The target was a diguanylate cyclase from Burkholderiaceae.

Target sequence: MNRAHFFKLADKEVERSKRSGKPLSFVMIDADHFKRVNDTAGHQAGDKVLTQIVLEARRSLRSIDVIARLGGEEFCLMLPATAADGAMLIAERIRATIEALRIETEAGQLAGTVSLGCASLTNEIASVQELLAVADKALYTAKETGRNRVEG

Starting minibinder: MYSILELKKKLKEFGVALYINKTKYLLEAPSGIFINVNDYIDENYEERFYEFIDAVKFNFGVSEEVVELIAQLYVEVVKKWLASQ

Here is the predicted structure of the unmutated complex.
């Protein structure tokens, strides 16, 4: 996959937010234990789980918000005009919705969770690369402290 | 005029994945950006079409040929939605 277009859009949004003074947040999302889903229920079931995660996340997002896959089970939200507390609220809503989700697959009904890490634009965190690094570190903490949680 | 499944196959040739889950149609661009087609379908689908195409052009970074295939997909999904009302 060529992620160049996503990073181009993200660079523009960071630039726009700096110019306007409006907030901007990123949220990294990772599907908990996704390899186990693929290993036990097959890749078709895993694809349905990932699709359902995206569909449910979209329900908590505005049309201007972007969700992109950055890895096999890793997603990034870019949330224009959203401060840190707003990003945490959106992330928690997504976490809770996915925790309650039951997904019909060829292997039967599956359940799963996600871990999420948030970062927001500040004077110190001022580029796409820095935003993603901070969000990724928060995601790592979420996974290391029990998964199925939001860190930011 | 292609069916939804034919459009799925055609879009895959350009790196655009179409995920079908019951009545939900999710597009993934080569960049990994997702657009849910259903977010642009309601009783104002004629006006929503332009919003959908603008969103695809802005977010997907794909050729005009691919945008045309995605436009055809929208029309077919609207037809299915109308039949279910």
């Amino acid at each position: 996959m060529n992620r160049a277009h996503f990073f181009k859009l993200a660079d523009k949004e960071v630039e726009r937010s700096k110019r306007s003074g409006k907030p901007l947040s990123f949220v990294m999302i990772d599907a908990d234990h996704f390899k186990r889903v693929n290993d036990t229920a097959g890749h078709q079931a895993g694809d349905k789980v990932l699709t359902q995660i995206v569909l449910e996340a979209r329900r908590s997002l505005r049309s201007i918000d972007v969700i992109a896959r950055l890895g096999g089970e890793e997603f990034c939200l870019m949330l224009p005009a959203t401060a840190a507390d707003g990003a945490m609220l959106i992330a928690e809503r997504i976490r809770a919705t996915i925790e309650a989700l039951r997904i019909e697959t060829e292997a039967g009904q599956l359940a799963g969770t996600v871990s999420l890490g948030c970062a927001s634009l500040t004077n110190e965190i001022a580029s796409v690369q820095e935003l993603l690094a901070v969000a990724d570190k928060a995601l790592y903490t979420a996974k290391e402290t029990g998964r199925n949680r939001v860190e930011g | 005029m292609y069916s939804i499944l034919e459009l799925k196959k055609k879009l895959k040739e350009f790196g655009v994945a179409l995920y079908i889950n019951k009545t939900k149609y999710l597009l993934e661009a080569p960049s990994g950006i997702f657009i849910n087609v259903n977010d642009y379908i309601d009783e104002n689908y004629e006006e929503r079409f332009y919003e959908f195409i603008d969103a695809v052009k802005f977010n997907f970074g794909v050729s005009e040929e691919v945008v045309e295939l995605i436009a055809q997909l929208y029309v077919e999904v609207v037809k299915k939605w109308l039949a279910s009302q």

All structures and binding outcomes here were predicted from models of the interface, not measured.

The first mutant combined N21V and E46K. The binder's Asn21 had hydrogen-bonded to target Gln52, while Glu46 had no steady contact. The pair rendered the binder about equally potent in the prediction and was not kept. Val21 gave up the hydrogen bond and leaned on target Leu55, perhaps an even trade, and Lys46 stayed clear of the interface.

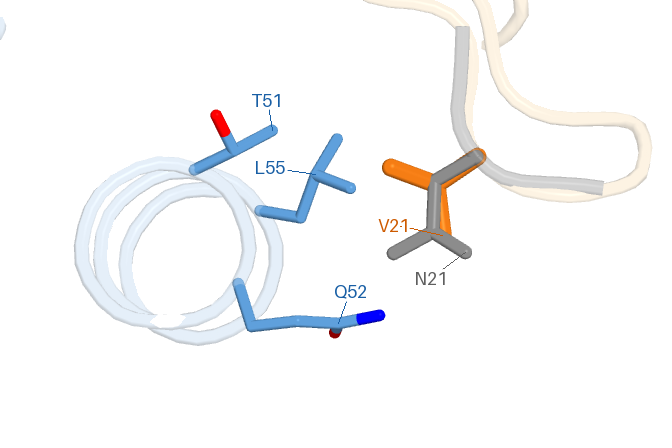
N21V beside target Thr51, Gln52 and Leu55, with the old side chain gray, the new one orange and target residues blue, as in all close-ups. Here and below, any dashes link polar atoms that lie close in one sampled model; some don't hold up in repeat predictions, and the text doesn't count them.

Next came P30R and F34Y. Binder Pro30 had only grazed target Met1 and Asn2, but Phe34 sat against target Val54, Ile67, Ala68, Arg69 and Phe75, with a backbone hydrogen bond to Ile67. Predicted binding suffered badly. No reliable complex emerged. A hydroxyl may be unwelcome in that mostly nonpolar pocket, though losing proline's stiffness in the loop could also have mattered.

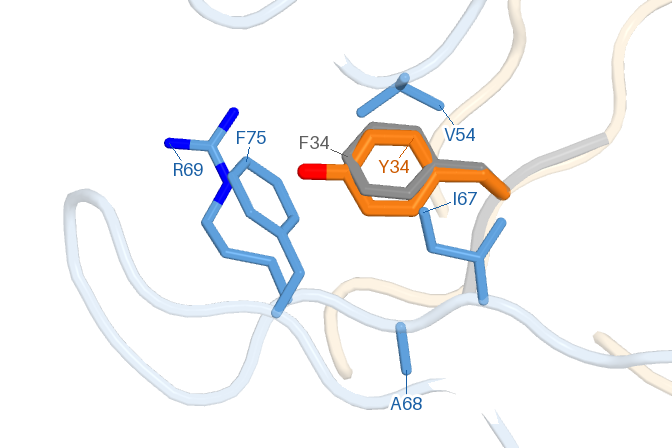
F34Y overlaid on the earlier pose, among target Val54, Ile67, Ala68, Arg69 and Phe75.

E28G and I33T replaced the binder's salt bridge to target Arg69 and its hydrophobic contact with target Phe6 and Val66. This mutant lost much of its predicted affinity. The model could not place it confidently. Glycine has no charge to offer the arginine and threonine is smaller and more polar than isoleucine, so either might have been responsible.

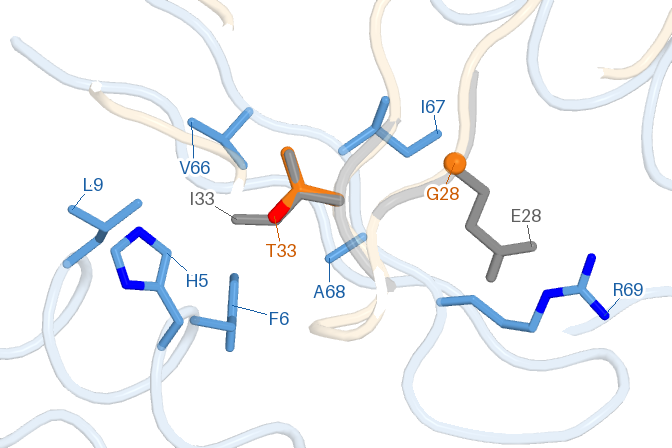
I33T and E28G superimposed on the earlier pose, near target Phe6, Val66 and Arg69.

Another mutant carried Y19H, E28W and G61S. Binder Tyr19 had rested on target Thr51 and hydrogen-bonded to Arg69, Glu28 paired with that same arginine, and Gly61 brushed target His5. Swapping in all three left a far weaker predicted binder. Its position was uncertain. Two partners of Arg69 changed at once, and losing the acid was a plausible cause.

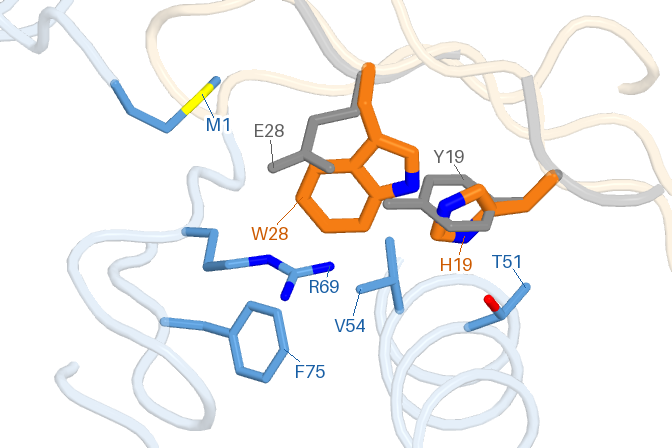
E28W and Y19H laid onto the earlier pose, near target Thr51, Val54 and Arg69.

F34Y was then paired with N36Y, changing the binder's pocket phenylalanine and an asparagine that just reached target Leu55. The result was a looser predicted binder than the best design so far. Tyr34 kept the pocket contacts and Tyr36 lay against Leu55, but the hydrogen bonds from binder Tyr19 to target Arg69 and from binder Asn21 to target Gln52 disappeared. Tyrosine could therefore fit the pocket, though the added bulk at either position may have nudged neighboring strands.

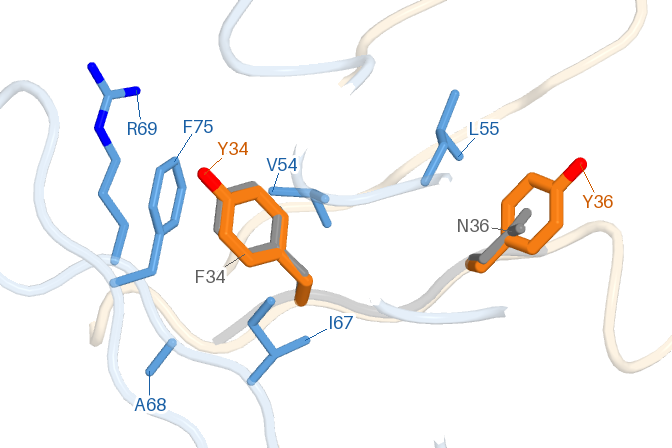
F34Y and N36Y with target Val54, Leu55, Ile67, Ala68, Arg69 and Phe75.

L26E, F34Y and F60V were tried together. Binder Leu26 had covered target Thr51, Val54 and Leu55, Phe34 filled the adjoining pocket, and Phe60 skimmed target His5. These replacements rendered the binder far less potent in the prediction. No dependable binding mode was found. Burying a carboxylate against nonpolar side chains is costly, which probably added to any penalty from Tyr34.

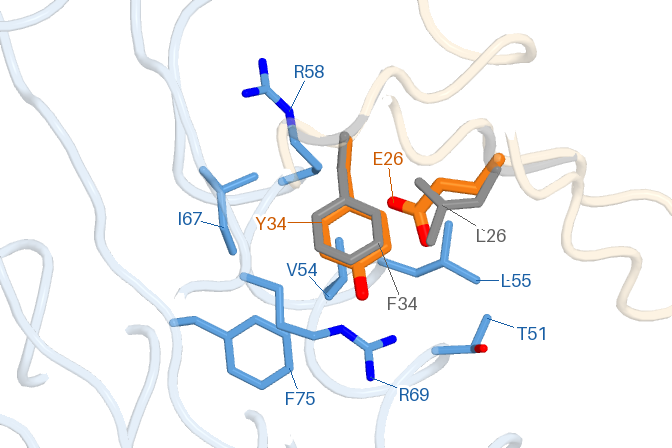
F34Y and L26E overlaid on the earlier pose, near target Thr51, Val54, Leu55 and Phe75.

With S31N and D39N, the changes fell in binder loops. Ser31 had lightly touched target Met1, Asn2, Arg3, His5, Phe6 and Arg69, and Asp39 formed a salt bridge with target Arg58. Modeled binding suffered severely. The complex was too uncertain to read. Neutralizing the aspartate may have hurt, as may enlarging a serine with so many close neighbors.

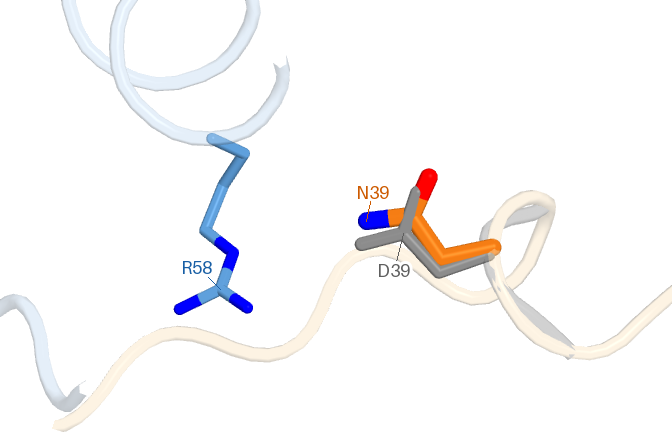
D39N superimposed on the earlier pose, beside target Arg58.

Y19H returned alongside K24E. Binder Tyr19 had contacted target Thr51 and Arg69, while Lys24 lay on target Leu55 with its positive charge near Arg59. This mutant gained predicted affinity and became the best design so far, with both replacements carried forward. Glu24 kept the Leu55 contact and formed a salt bridge with Arg59, and binder Asn21 now also met Leu55. His19 stayed on Thr51 but lost the hydrogen bond to Arg69. Turning repulsion into attraction was the likeliest explanation, although the two replacements were not separated. Histidine's tolerance here also cast more suspicion on E28W in the earlier mutant.

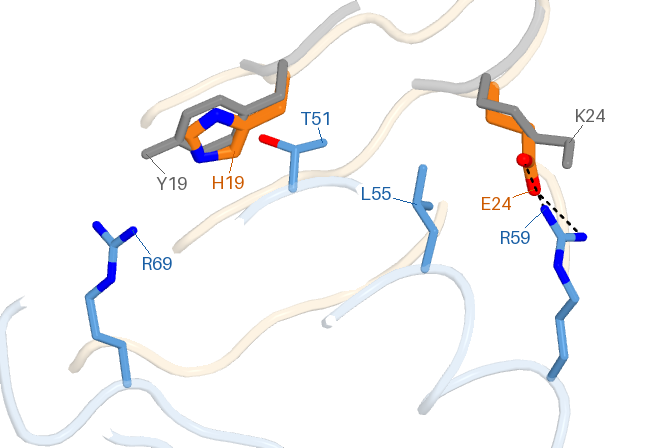
K24E and Y19H with target Thr51, Leu55, Arg59 and Arg69.

Onto that design went A17N, N21A and A29G. Neither binder alanine had a steady target contact, while Asn21 hydrogen-bonded to target Gln52 and touched Leu55. Swapping these in left a stronger predicted binder, and all three were kept in the new best design so far. Ala21 only skimmed target Thr51, Gln52 and Leu55, and Asn17 and Gly29 made no steady contact. Binder Ser31 settled against target His5, but binder Asp39 lost its salt bridge to Arg58 and binder Asn59 its backbone hydrogen bond to His5. These contacts did not explain the gain, though they suggested that the Arg58 bridge was dispensable.

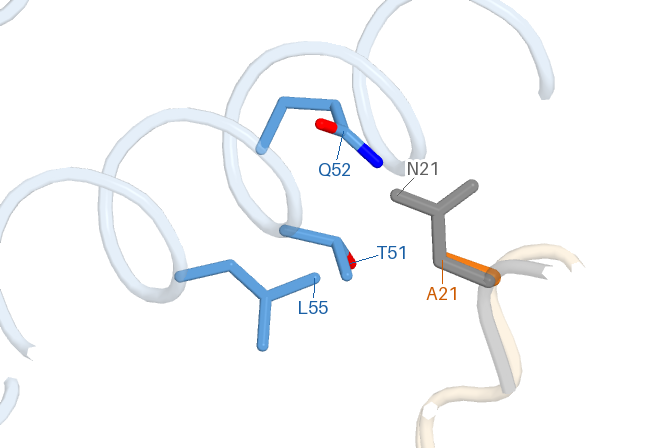
N21A next to target Thr51, Gln52 and Leu55.

A21V, E28M and S31L followed. Binder Ala21 had been at the fringe of the interface, Glu28 paired with target Arg69, and Ser31 rested on target His5. The resulting binder was predicted to be much looser than the best design so far. It could not be positioned with confidence. Methionine cannot form a salt bridge, and leucine may have crowded the loop. Valine at 21 seemed a lesser suspect, having been tolerated earlier.

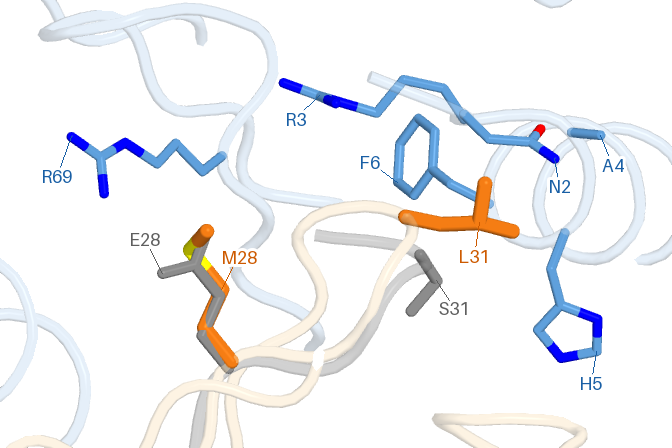
S31L and E28M laid onto the earlier pose, near target Asn2, His5, Phe6 and Arg69.

The next mutant had E24P and N36D. Binder Glu24 had contacted target Leu55 and Arg59, and Asn36 grazed Leu55. The pair rendered the binder far less potent in the model. Pro24 still touched Leu55 but lost the salt bridge, Asp36 remained marginal, and binder Asn59 regained its backbone hydrogen bond to target His5. The missing charge pair probably mattered, and proline, lacking a backbone NH, may also have disturbed the strand.

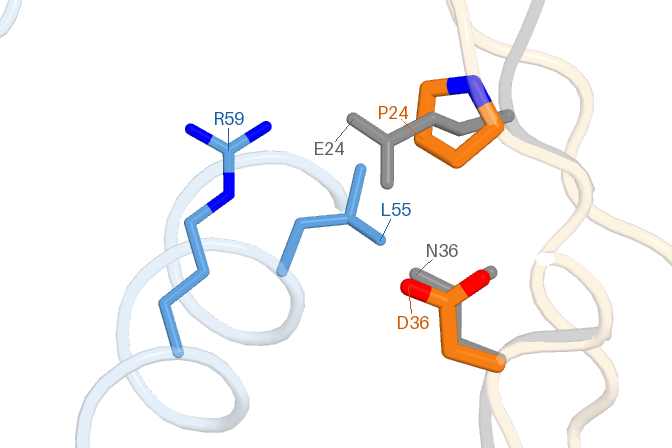
E24P and N36D beside target Leu55 and Arg59.

L26K, E28V and F58L changed three binder contacts: Leu26 with target Val54 and Leu55, Glu28 with target Arg69, and Phe58 with target Leu9 and, through a backbone hydrogen bond, His5. Predicted binding suffered greatly. No convincing complex formed. Lysine brought charge to a greasy patch while valine removed it from beside an arginine, so the smaller side chain at 58 could not be judged separately.

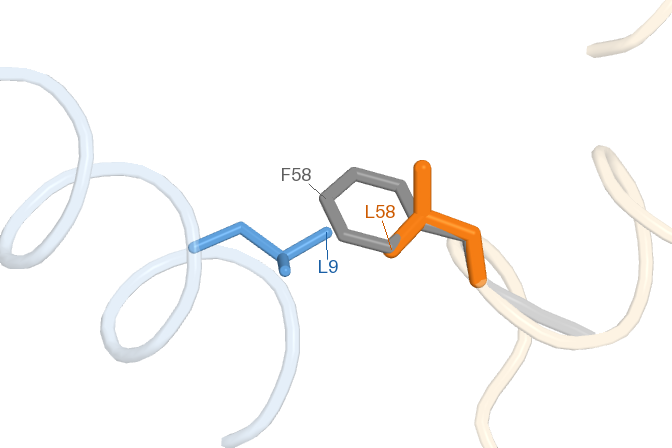
F58L overlaid on the earlier pose, beside target Leu9.

L26F and I33F put aromatic rings where binder Leu26 had met target Val54 and Leu55, and Ile33 had met target Phe6 and Val66. This mutant lost a great deal of predicted affinity. Its placement was unreliable. Both positions remained hydrophobic, which suggested that size and shape mattered at one or both.

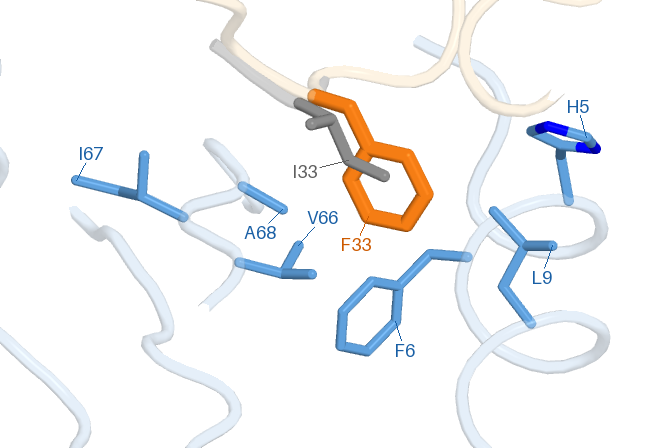
I33F near target His5, Phe6, Leu9, Val66, Ile67 and Ala68.

A21V and S31N were then combined, replacing the binder's lightly engaged Ala21 and the serine against target His5. Swapping them in left a weaker predicted binder. Val21 leaned on target Thr51 and Asn31 stayed against His5, so the contacts offered no clear cause. The tight loop may prefer serine, or valine may have undone a benefit of alanine.

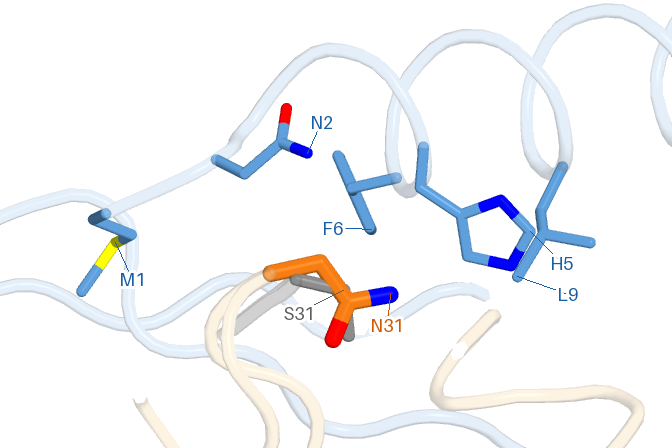
S31N among target Met1, Asn2, His5, Phe6 and Leu9.

Another mutant introduced A21Y and F58Y. Binder Ala21 had brushed target Thr51, Gln52 and Leu55, and Phe58 contacted target Leu9 and His5. It was predicted to bind about as tightly as the best design so far, and was not kept. Tyr21 reached target Lys48, Gln52, Leu55 and Ile103 and hydrogen-bonded to the backbone of Glu104, while Tyr58 preserved the phenylalanine's contacts. The extra contact brought no net benefit, perhaps because it lay at the rim or was offset by F58Y.

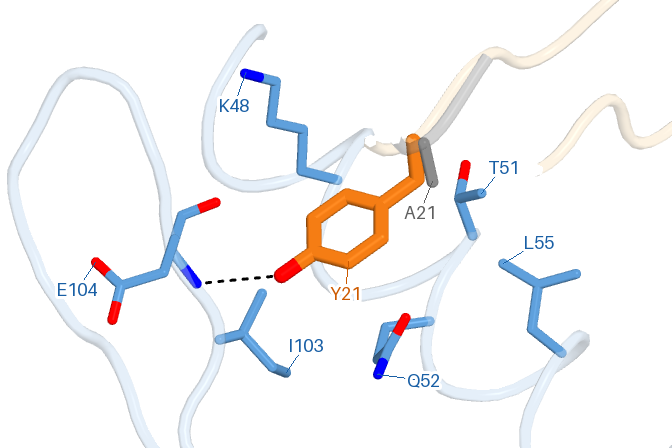
A21Y with target Lys48, Thr51, Gln52, Leu55, Ile103 and Glu104.

E24S, I33Y and F58M altered binder residues that had engaged target Leu55 and Arg59, Phe6 and Val66, and Leu9 and His5, respectively. They rendered the binder much less potent in the prediction. The model found no trustworthy arrangement. Losing the acid at 24, crowding position 33 or removing the ring at 58 could each have contributed.

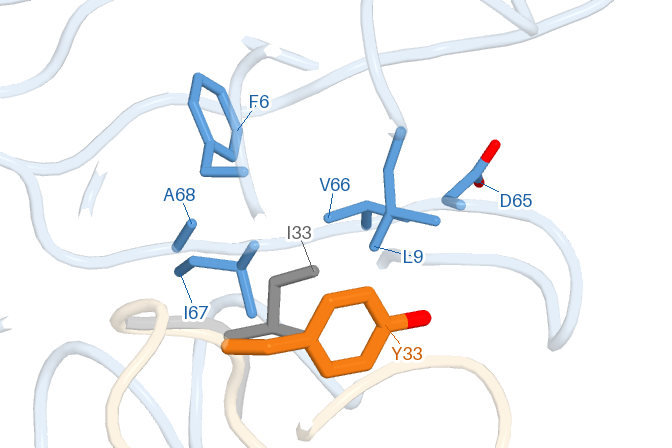
I33Y near target Phe6, Leu9, Asp65, Val66, Ile67 and Ala68.

The best design overall carried A17N, Y19H, N21A, K24E and A29G. It had a confidently modeled interface and was predicted to bind far better than the start.

Final sequence: MYSILELKKKLKEFGVNLHIAKTEYLLEGPSGIFINVNDYIDENYEERFYEFIDAVKFNFGVSEEVVELIAQLYVEVVKKWLASQ

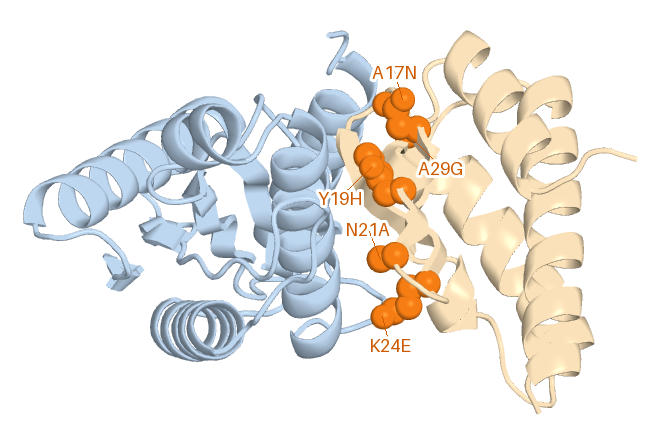
The final complex, with the target pale blue, the binder pale orange and side chains that differ from the start as orange spheres.

The predictions favored a binder strand running along the target's strand, with backbone hydrogen bonds from binder Gly32 to target Arg69 and from binder Phe34 to target Ile67. Around it they favored closely fitted hydrophobic side chains on the binder: Phe34 in the pocket by target Val54, Ile67 and Phe75, Ile33 on target Phe6 and Val66, Leu26 on target Val54 and Leu55, and an aromatic ring at 58 against target Leu9. They also favored acids facing two target arginines, binder Glu28 at Arg69 and Glu24 at Arg59, and a small Ser31 beside target His5. Histidine sufficed at binder position 19 against target Thr51, and position 21 accepted varied sizes, with alanine in the best design.

The predictions argued against positive charge near target Arg59, removing either glutamate, charge at binder position 26, larger residues at 26, 31 or 33, and tyrosine at 34. Because every mutant carried several replacements, these preferences were inferred from patterns across mutants rather than established one residue at a time.